Engineer: A tryptophan sits amid the hydrophobic strands of this site, on a DUF2490 domain-containing protein from a Flavobacteriaceae bacterium.

The target is: MKLKITSISVLTLLFTLTTLNAQEYDINNNFGLWNEVFITKKFDNKWSTTNEFHFRSGKFAAQRDQILIRPSLNYQFDNGITFSTGYTYIENYNYEGSGRAPKAIENNMWEQISYRIPFKGFSVFQWIRLEHRWTNGFKNRFRYRFEVSKPLGEVFNTPVSAFVLNELFIVHNKKLRPFSVNQNWVYMGFDFNLNKNLRLRTGYHNIYIPSSLTSAENRHIWETFLFITL

The starting 80-residue minibinder is: NKKKDIIIIIIFLIFAAKKILKFVYKKLERKAKKKGGTKKSEKKIDQIMMKLMMIMLAAFFRVVLSLVEKNKEEEEEEEE

Modelled complex:
């Protein structure tokens, strides 16, 4: 009697475990090319503005993914911390099924604290950002970025650095408690310091977007930045 | 002039890579359309294009690292 009941319980548990294991995690891999231009104007040792222009495509420009414009105002404190606030305009183009998805627009306002510090031959750059997003409803999103870079030397009198960064996106939704992961970014490659006003960054950008309990999107992107400081 | 040349080379490599990827994608898309274009064929194109991009990125990374190493060797020789 006791052994038979234990055997039934074990078989029930094994069936439950096999049922859970039958739910495969569906990863949808996509690819794209992202190009960005950042223009920073310094007014003095404290105040600056940055204007960001993002041109994000999928399938190597066959599909427009996003256009993003982000103006901001920056204030650097004496201790090296920078406070930033700005606005973001986003046009989203989604391709689903048989064709191009309709354009969706997001407006958001945001605040950011950032800090760069040298550490044992590396440059460590971190920031946190809080976004107040208006799309089809209001949402808050928290972002945390951790970046490490290292000078490698020069190529033809052009300083080159390697970088790697991770950025985590967390969304607060009143229906979802606790907070949930929205996106995770990993971006790595090289910086080329072309002159005192120009920096070119290019590399591999991976974006992971959990879509449901059993599915996620994984994006593979060749991303290139031009940073202009005036 | 070397600094101007390296800027041009880097920009050229990025643009050339983008043009090659676009060209290959268009050619594969045209070939798939001749065969009746299906979800299976679109997924295969995406896999090929992802591999090609990763190969080109890896090659670009190798070239950059090799040039950095060569420049360090040349600096050491000049200091002697």
């Amino acid at each position: 009697m006791k052994l038979k009941i234990t055997s039934i319980s074990v078989l029930t548990l094994l069936f439950t475990l096999t049922t859970l294991n039958a739910q495969e995690y569906d990863i949808n891999n996509n690819f794209g090319l992202w190009n960005e231009v950042f223009i920073t104007k310094k007014f003095d040792n404290k105040w600056s503005t940055t204007n960001e222009f993002h041109f994000r495509s999928g399938k190597f420009a066959a599909q427009r993914d996003q256009i993003l414009i982000r103006p901001s105002l920056n204030y650097q404190f004496d201790n090296g911390i920078t406070f930033s606030t700005g606005y973001t305009y986003i046009e989203n183009y989604n391709y689903e099924g048989s064709g191009r998805a309709p354009k969706a627009i997001e407006n958001n306002m945001w605040e950011q604290i950032s800090y760069r510090i040298p550490f044992k031959g590396f440059s460590v750059f971190q920031w946190i950002r809080l976004e107040h997003r208006w799309t089809n409803g209001f949402k808050n999103r928290f972002r945390y970025r951790f970046e490490v870079s290292k000078p490698l030397g020069e190529v033809f009198n052009t300083p080159v650095s390697a970088f790697v960064l991770n950025e985590l996106f967390i969304v607060h939704n009143k229906k979802l408690r606790p907070f949930s992961v929205n996106q995770n970014w990993v971006y790595m490659g090289f910086d080329f310091n072309l002159n005192k006003n120009l920096r070119l960054r290019t590399g591999y950008h991976n974006i992971y977007i959990p879509s449901s309990l059993t599915s996620a999107e994984n994006r593979h992107i060749w991303e290139t930045f031009l940073f202009i400081t005036l | 002039n070397k600094k101007k040349d390296i800027i041009i080379i880097i920009i050229f490599l990025i643009f050339a890579a983008k043009k090659i990827l676009k060209f290959v994608y268009k050619k594969l898309e045209r070939k798939a359309k001749k065969k009746g274009g299906t979800k299976k064929s679109e997924k295969k194109i995406d896999q090929i294009m992802m591999k090609l991009m990763m190969i080109m990125l890896a090659a670009f990374f190798r070239v950059v690292l090799s040039l950095v190493e060569k420049n360090k060797e040349e600096e050491e020789e000049e200091e002697e």

Analyst: That is the target's W222, and both binder helices rest against it. Every structure and binding outcome here is computed, with no experimental measurement behind it. Each design is compared with the template, the best one so far.

Engineer: Does the design with K3Q and M54I hold the target more tightly?

Analyst: Seemingly not; its predicted grip loosens sharply. In the template, K3 on the first helix only grazes the target around N157, while M54 on the second packs against target Y204. The variant has no reliable pose, so I cannot trace the loss to either mutation.

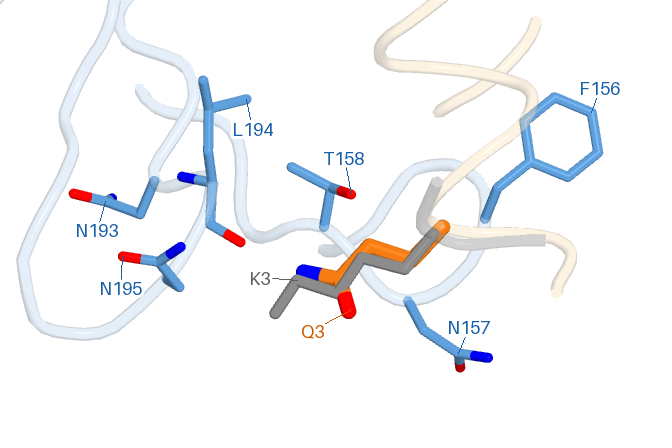
K3Q, overlaid on the earlier pose near target N157 and T158, with the old side chain gray, the new one orange and target residues blue. Here and below, any dashes link polar atoms that lie close in one sampled model; only those that persist from model to model count as bonds in the text.

Engineer: Are M56L and L65A likely to make the binder stickier?

Analyst: No, it is predicted to be less sticky. Either residue at 56 only brushes target W222. L65 packs against target F190, which alanine no longer steadily reaches. Losing that hydrophobic cover may matter, though the mutations are not separated.

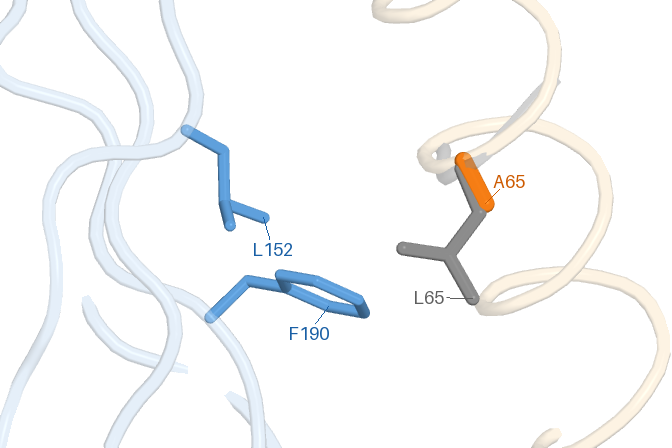
L65A beside target L152 and F190.

Engineer: True or false: with L57A and N71Y, binding falls below the template's.

Analyst: True, it is predicted to bind less well. L57, midway along the second helix, covers target G203, Y204 and W222; alanine keeps only W222. Tyrosine at 71 gives up asparagine's hydrogen bond to the target's E154 backbone. Either loss could contribute.

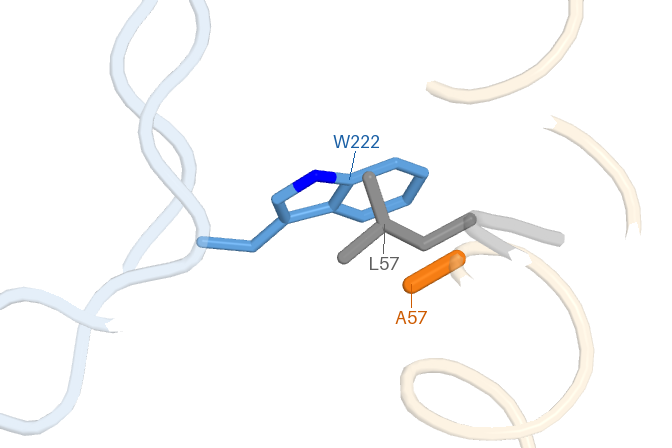
L57A beside target W222, with the old binder overlaid on the new pose.

Engineer: Is the I6G design going to bind worse?

Analyst: No, better by prediction, and it becomes the template. I6 packs against F156 in a target loop, which glycine hardly touches. However, binder K3 now meets F156, I7 reaches target T158, and binder F60 reaches W222. Removing bulk may let the first helix settle more favorably.

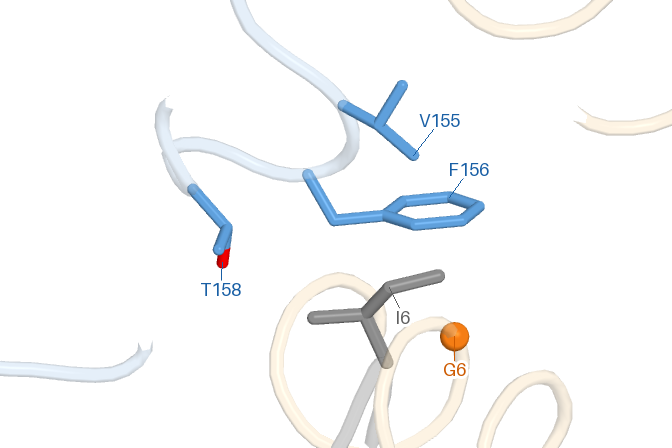
I6G near target V155, F156 and T158.

Engineer: Does the design with F61L and K72D retain less affinity?

Analyst: Yes, far less is predicted. The binder's F61 ring lies across target G189, F190 and G203, whereas leucine keeps only F190. Glycines leave room on a sheet that a broad ring can fill, which may explain the loss. But position 72 changes too, trading a faint contact with target L152 for a salt bridge to target K4.

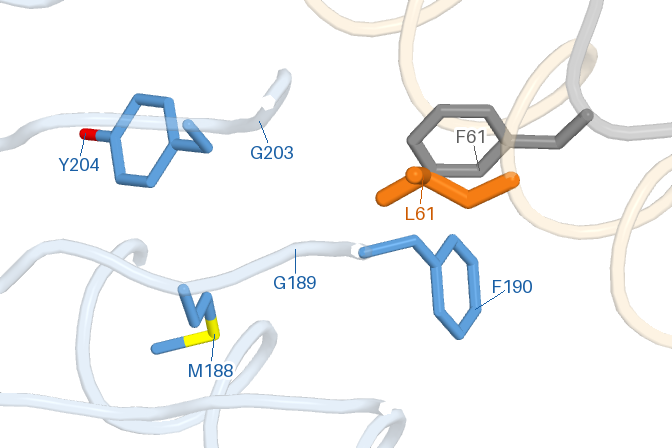
F61L over target G189, F190 and G203.

Engineer: What do I14Y and Y25E do to binding?

Analyst: They greatly weaken predicted binding. On the first helix, I14 packs against target T202 and W222, and Y25 against the target loop at K59, F60 and A62. Crowding at 14 or losing the ring at 25 is plausible, but without a dependable pose both are guesses.

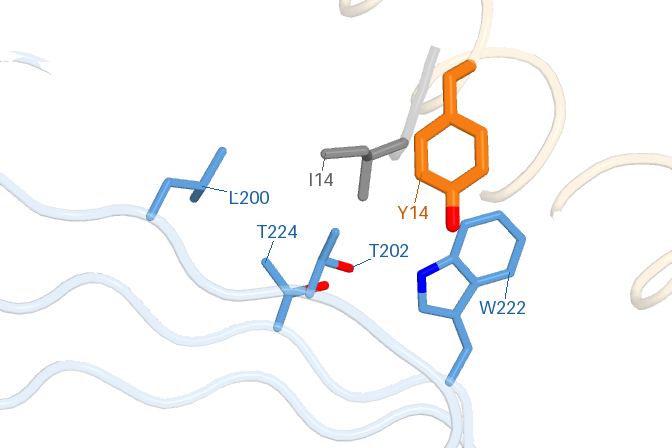
I14Y, overlaid on the earlier pose near target T202 and W222.

Engineer: Does the L65V design hold on more tightly?

Analyst: Seemingly not; its predicted grip stays similar. Valine only skims target F190, where leucine packs against it. Full contact therefore looks dispensable, which cautions against blaming the earlier loss on L65A alone. The template keeps leucine.

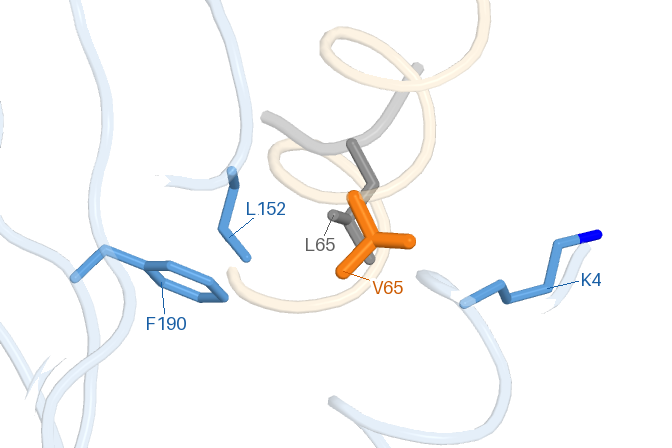
L65V near target L152 and F190.

Engineer: Are D46N and M50I likely to make it stickier?

Analyst: Yes, stickier by prediction, and both enter the template. Early in the second helix, asparagine trades a salt bridge with target K59 for a hydrogen bond to the target's N29 backbone. Isoleucine keeps methionine's packing on target F31 and H220 and adds N29. A closer fit to that strand may help, though the credit cannot be divided.

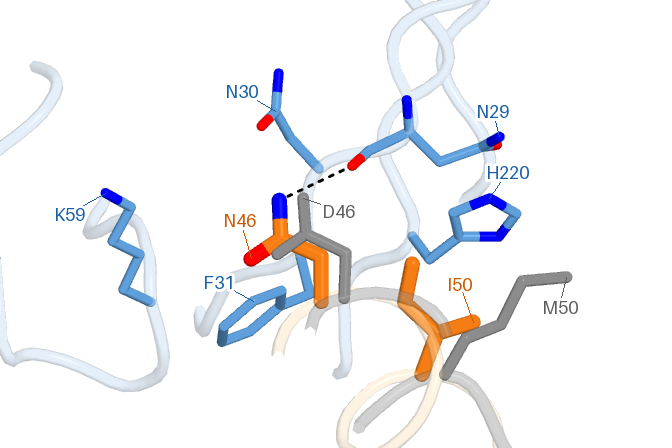
D46N and M50I among target N29, F31, K59 and H220.

Engineer: True or false: with L21F and V64Q, it no longer binds as well.

Analyst: True, it is predicted to bind far less well. L21 touches target F60 and W222, but phenylalanine loses the tryptophan. Glutamine at 64 still meets target F190 and F192, placing a polar amide where valine offers a greasy surface. Either mismatch could be costly.

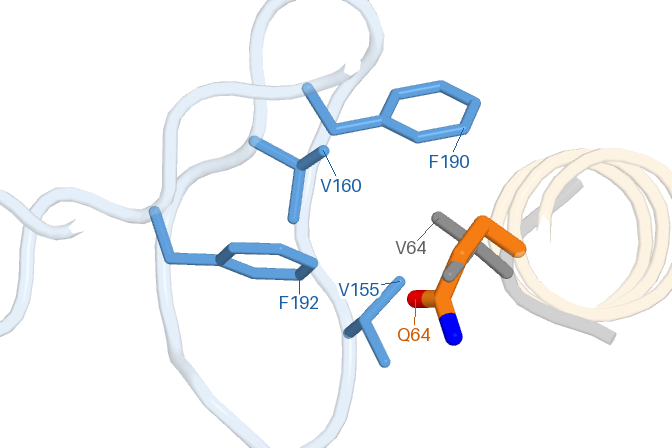
V64Q against target F190 and F192.

Engineer: Is the V68I design going to bind worse?

Analyst: No, about equally in the prediction. Late in the second helix, isoleucine keeps valine's contacts with target L152 and V155 and adds V160. The extra carbon seems to fit without helping, so valine stays.

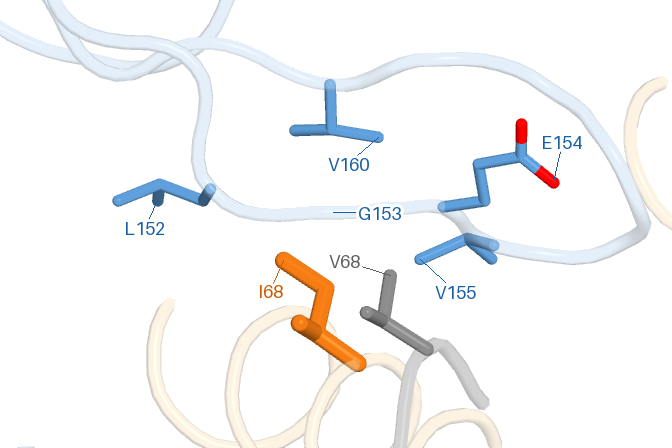
V68I near target L152, V155 and V160.

Engineer: Does the design with E29M and K33E retain less affinity?

Analyst: No, it is predicted to hold more, and both mutations carry forward. Neither original residue, late in the first helix, steadily touches the target. M29 just brushes target F60, and E33 has no steady partner. Elsewhere, binder F15 gains packing on target T224, and K18 gains hydrogen bonds to the target's W34 and W222 backbones. The benefit may be indirect; the mutated residues' own contacts do not explain it.

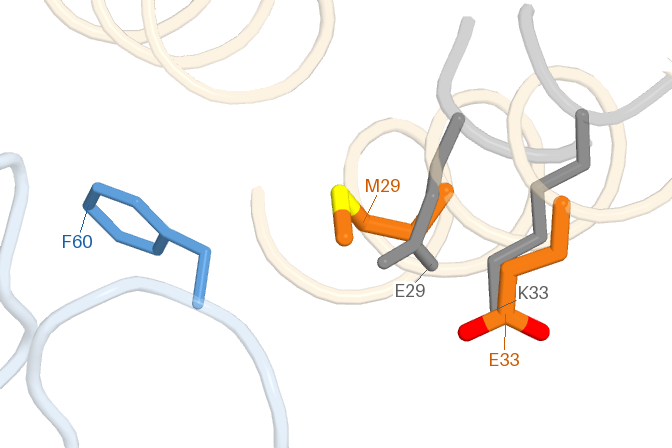
E29M and K33E, with target F60.

Engineer: What does N71D do to binding?

Analyst: It weakens predicted binding. Asparagine's amide hydrogen-bonds to the target's E154 backbone. Aspartate has a similar shape but cannot donate that bond, and it brings a negative charge near the glutamate. Repulsion probably adds to the cost.

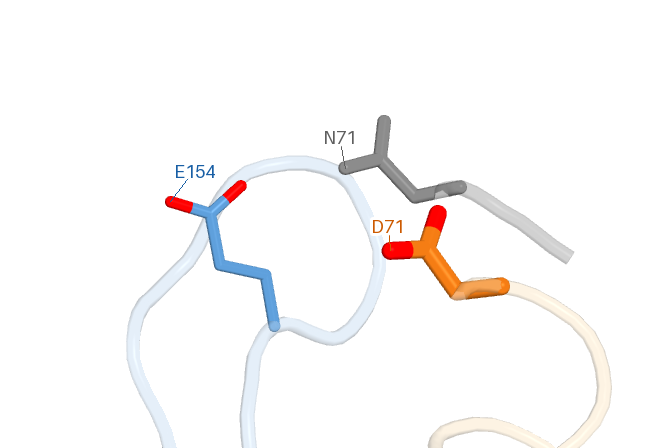
N71D beside target E154.

Engineer: Does the design with I7M and M56F hold on more tightly?

Analyst: Seemingly not; the predicted grip stays similar, and neither is kept. Methionine at 7 retains target T158 and exchanges L194 for F156 and F192. Phenylalanine at 56 packs against target W222, which methionine only grazes, yet the pair brings no clear gain.

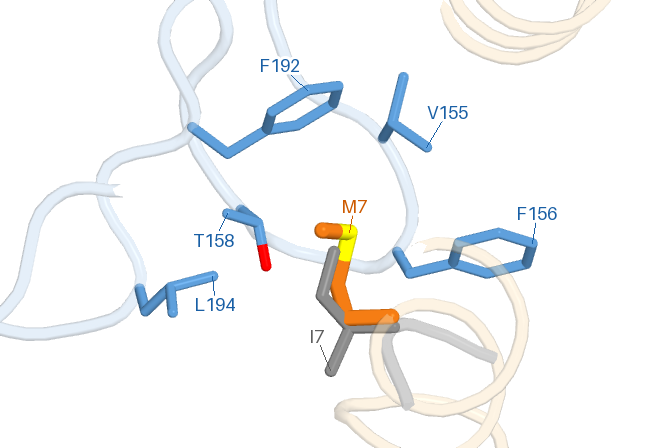
I7M among target F156, T158, F192 and L194.

Engineer: Is I7M alone likely to make it stickier?

Analyst: No, predicted binding is unchanged. Methionine again leaves target L194 for F156 and F192, apparently swapping comparable hydrophobic contacts. This suggests M56F also makes little difference. The template keeps I7.

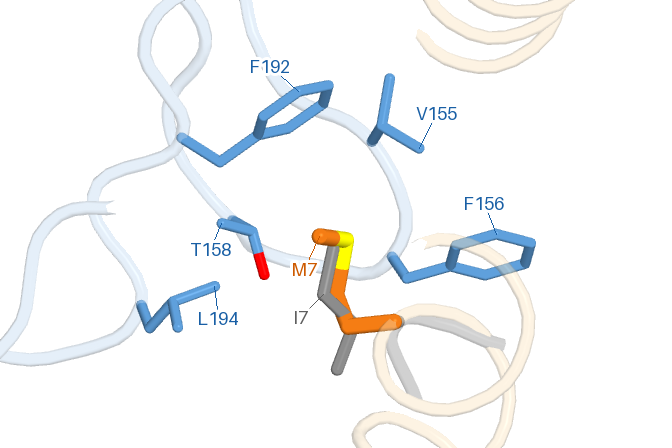
I7M near target F156, F192 and L194.

Engineer: True or false: with I7M and L67F, it falls short of the template.

Analyst: True, it is predicted to bind less well. M7 meets target T158 and F192, while the ring at 67 touches target V155 and F156, as leucine does. Since I7M alone is neutral, suspicion falls on L67F.

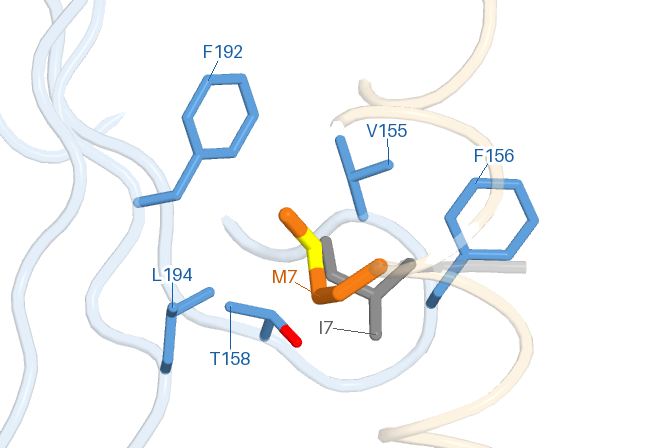
I7M near target T158 and F192.

Engineer: Is L67F alone going to bind worse?

Analyst: Yes, worse by prediction. Its target partners remain V155 and F156, but the first helix suffers: I10 loses target F156, I11 loses L194, and F15 loses T224. The bulkier ring may disturb how the helices sit together on the target.

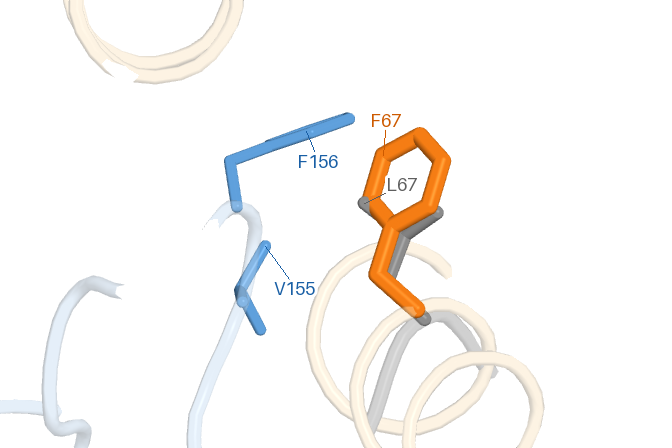
L67F against target V155 and F156.

Engineer: Does the K22A design retain less affinity?

Analyst: No, its predicted affinity is about the same. Lysine only grazes target L33 and S57, and alanine only grazes L33, F60 and A61. This first-helix position seems peripheral, and the template stands.

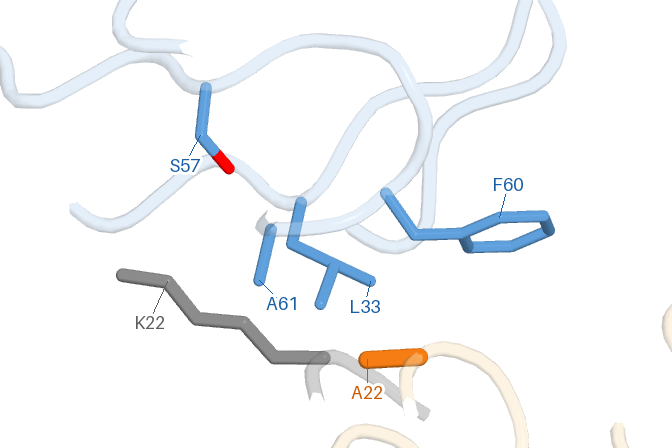
K22A near target L33, S57, F60 and A61.

Engineer: What do I7M and V68M do to binding?

Analyst: Nothing notable; predicted binding holds steady. M7 again trades target L194 for F156 and F192. M68 adds target G153 and V160 to valine's contacts, while binder N71 loses its hydrogen bond to E154. Gains and losses may cancel, and neither mutation is kept.

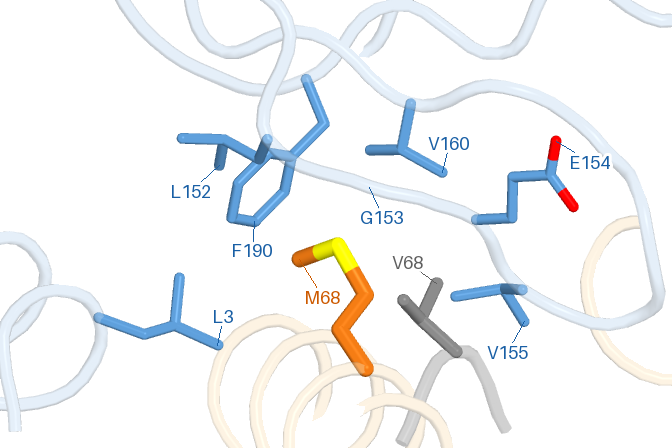
V68M among target L152, G153, V155 and V160.

Engineer: Which design comes out best overall?

Analyst: The one carrying I6G, E29M, K33E, D46N and M50I. It is predicted to bind far better than the start, with a confidently modelled interface.

Its sequence is: NKKKDGIIIIIFLIFAAKKILKFVYKKLMRKAEKKGGTKKSEKKINQIMIKLMMIMLAAFFRVVLSLVEKNKEEEEEEEE

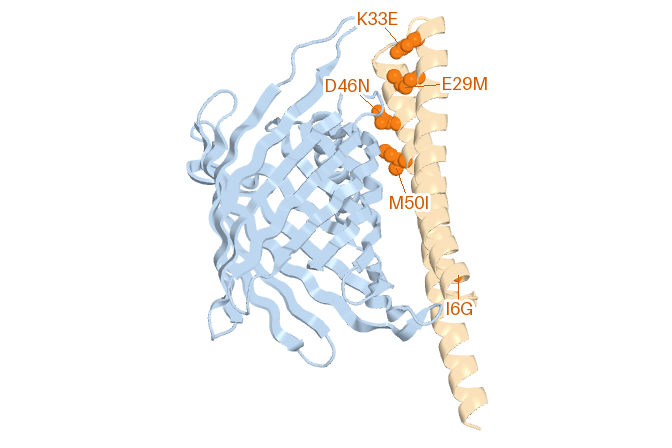
The final complex, with the target pale blue, the binder pale orange and side chains that differ from the start as orange spheres.

Engineer: So what does this target want from a binder?

Analyst: The predictions favor a continuous hydrophobic face across its strands. Binder A17, L21, M53 and L57 surround target W222, with M53, M54 and L57 covering Y204 and I14 meeting T202. The binder's aromatic F60 and F61 lie over the target's F192 and strand glycines, respectively. Aliphatic V64, L67 and V68 continue that face from target F190 to V155. Much of this rests on contacts and paired mutations, so individual requirements are uncertain.

Around that core, they favor hydrogen bonds to the target backbone from binder K18, Y25, N46 and N71, glycine at 6, N46 together with I50, and M29 together with E33. Binder positions 7, 22, 56 and 68 tolerate the alternatives tried, and 65 accepts valine, without clear gain.

The clearest things to avoid are phenylalanine at binder position 67 and a negative charge at 71, beside target E154. Less certainly, the predictions disfavor shrinking 57 or 61, enlarging 14 or 21, losing the ring at 25, and making 64 polar.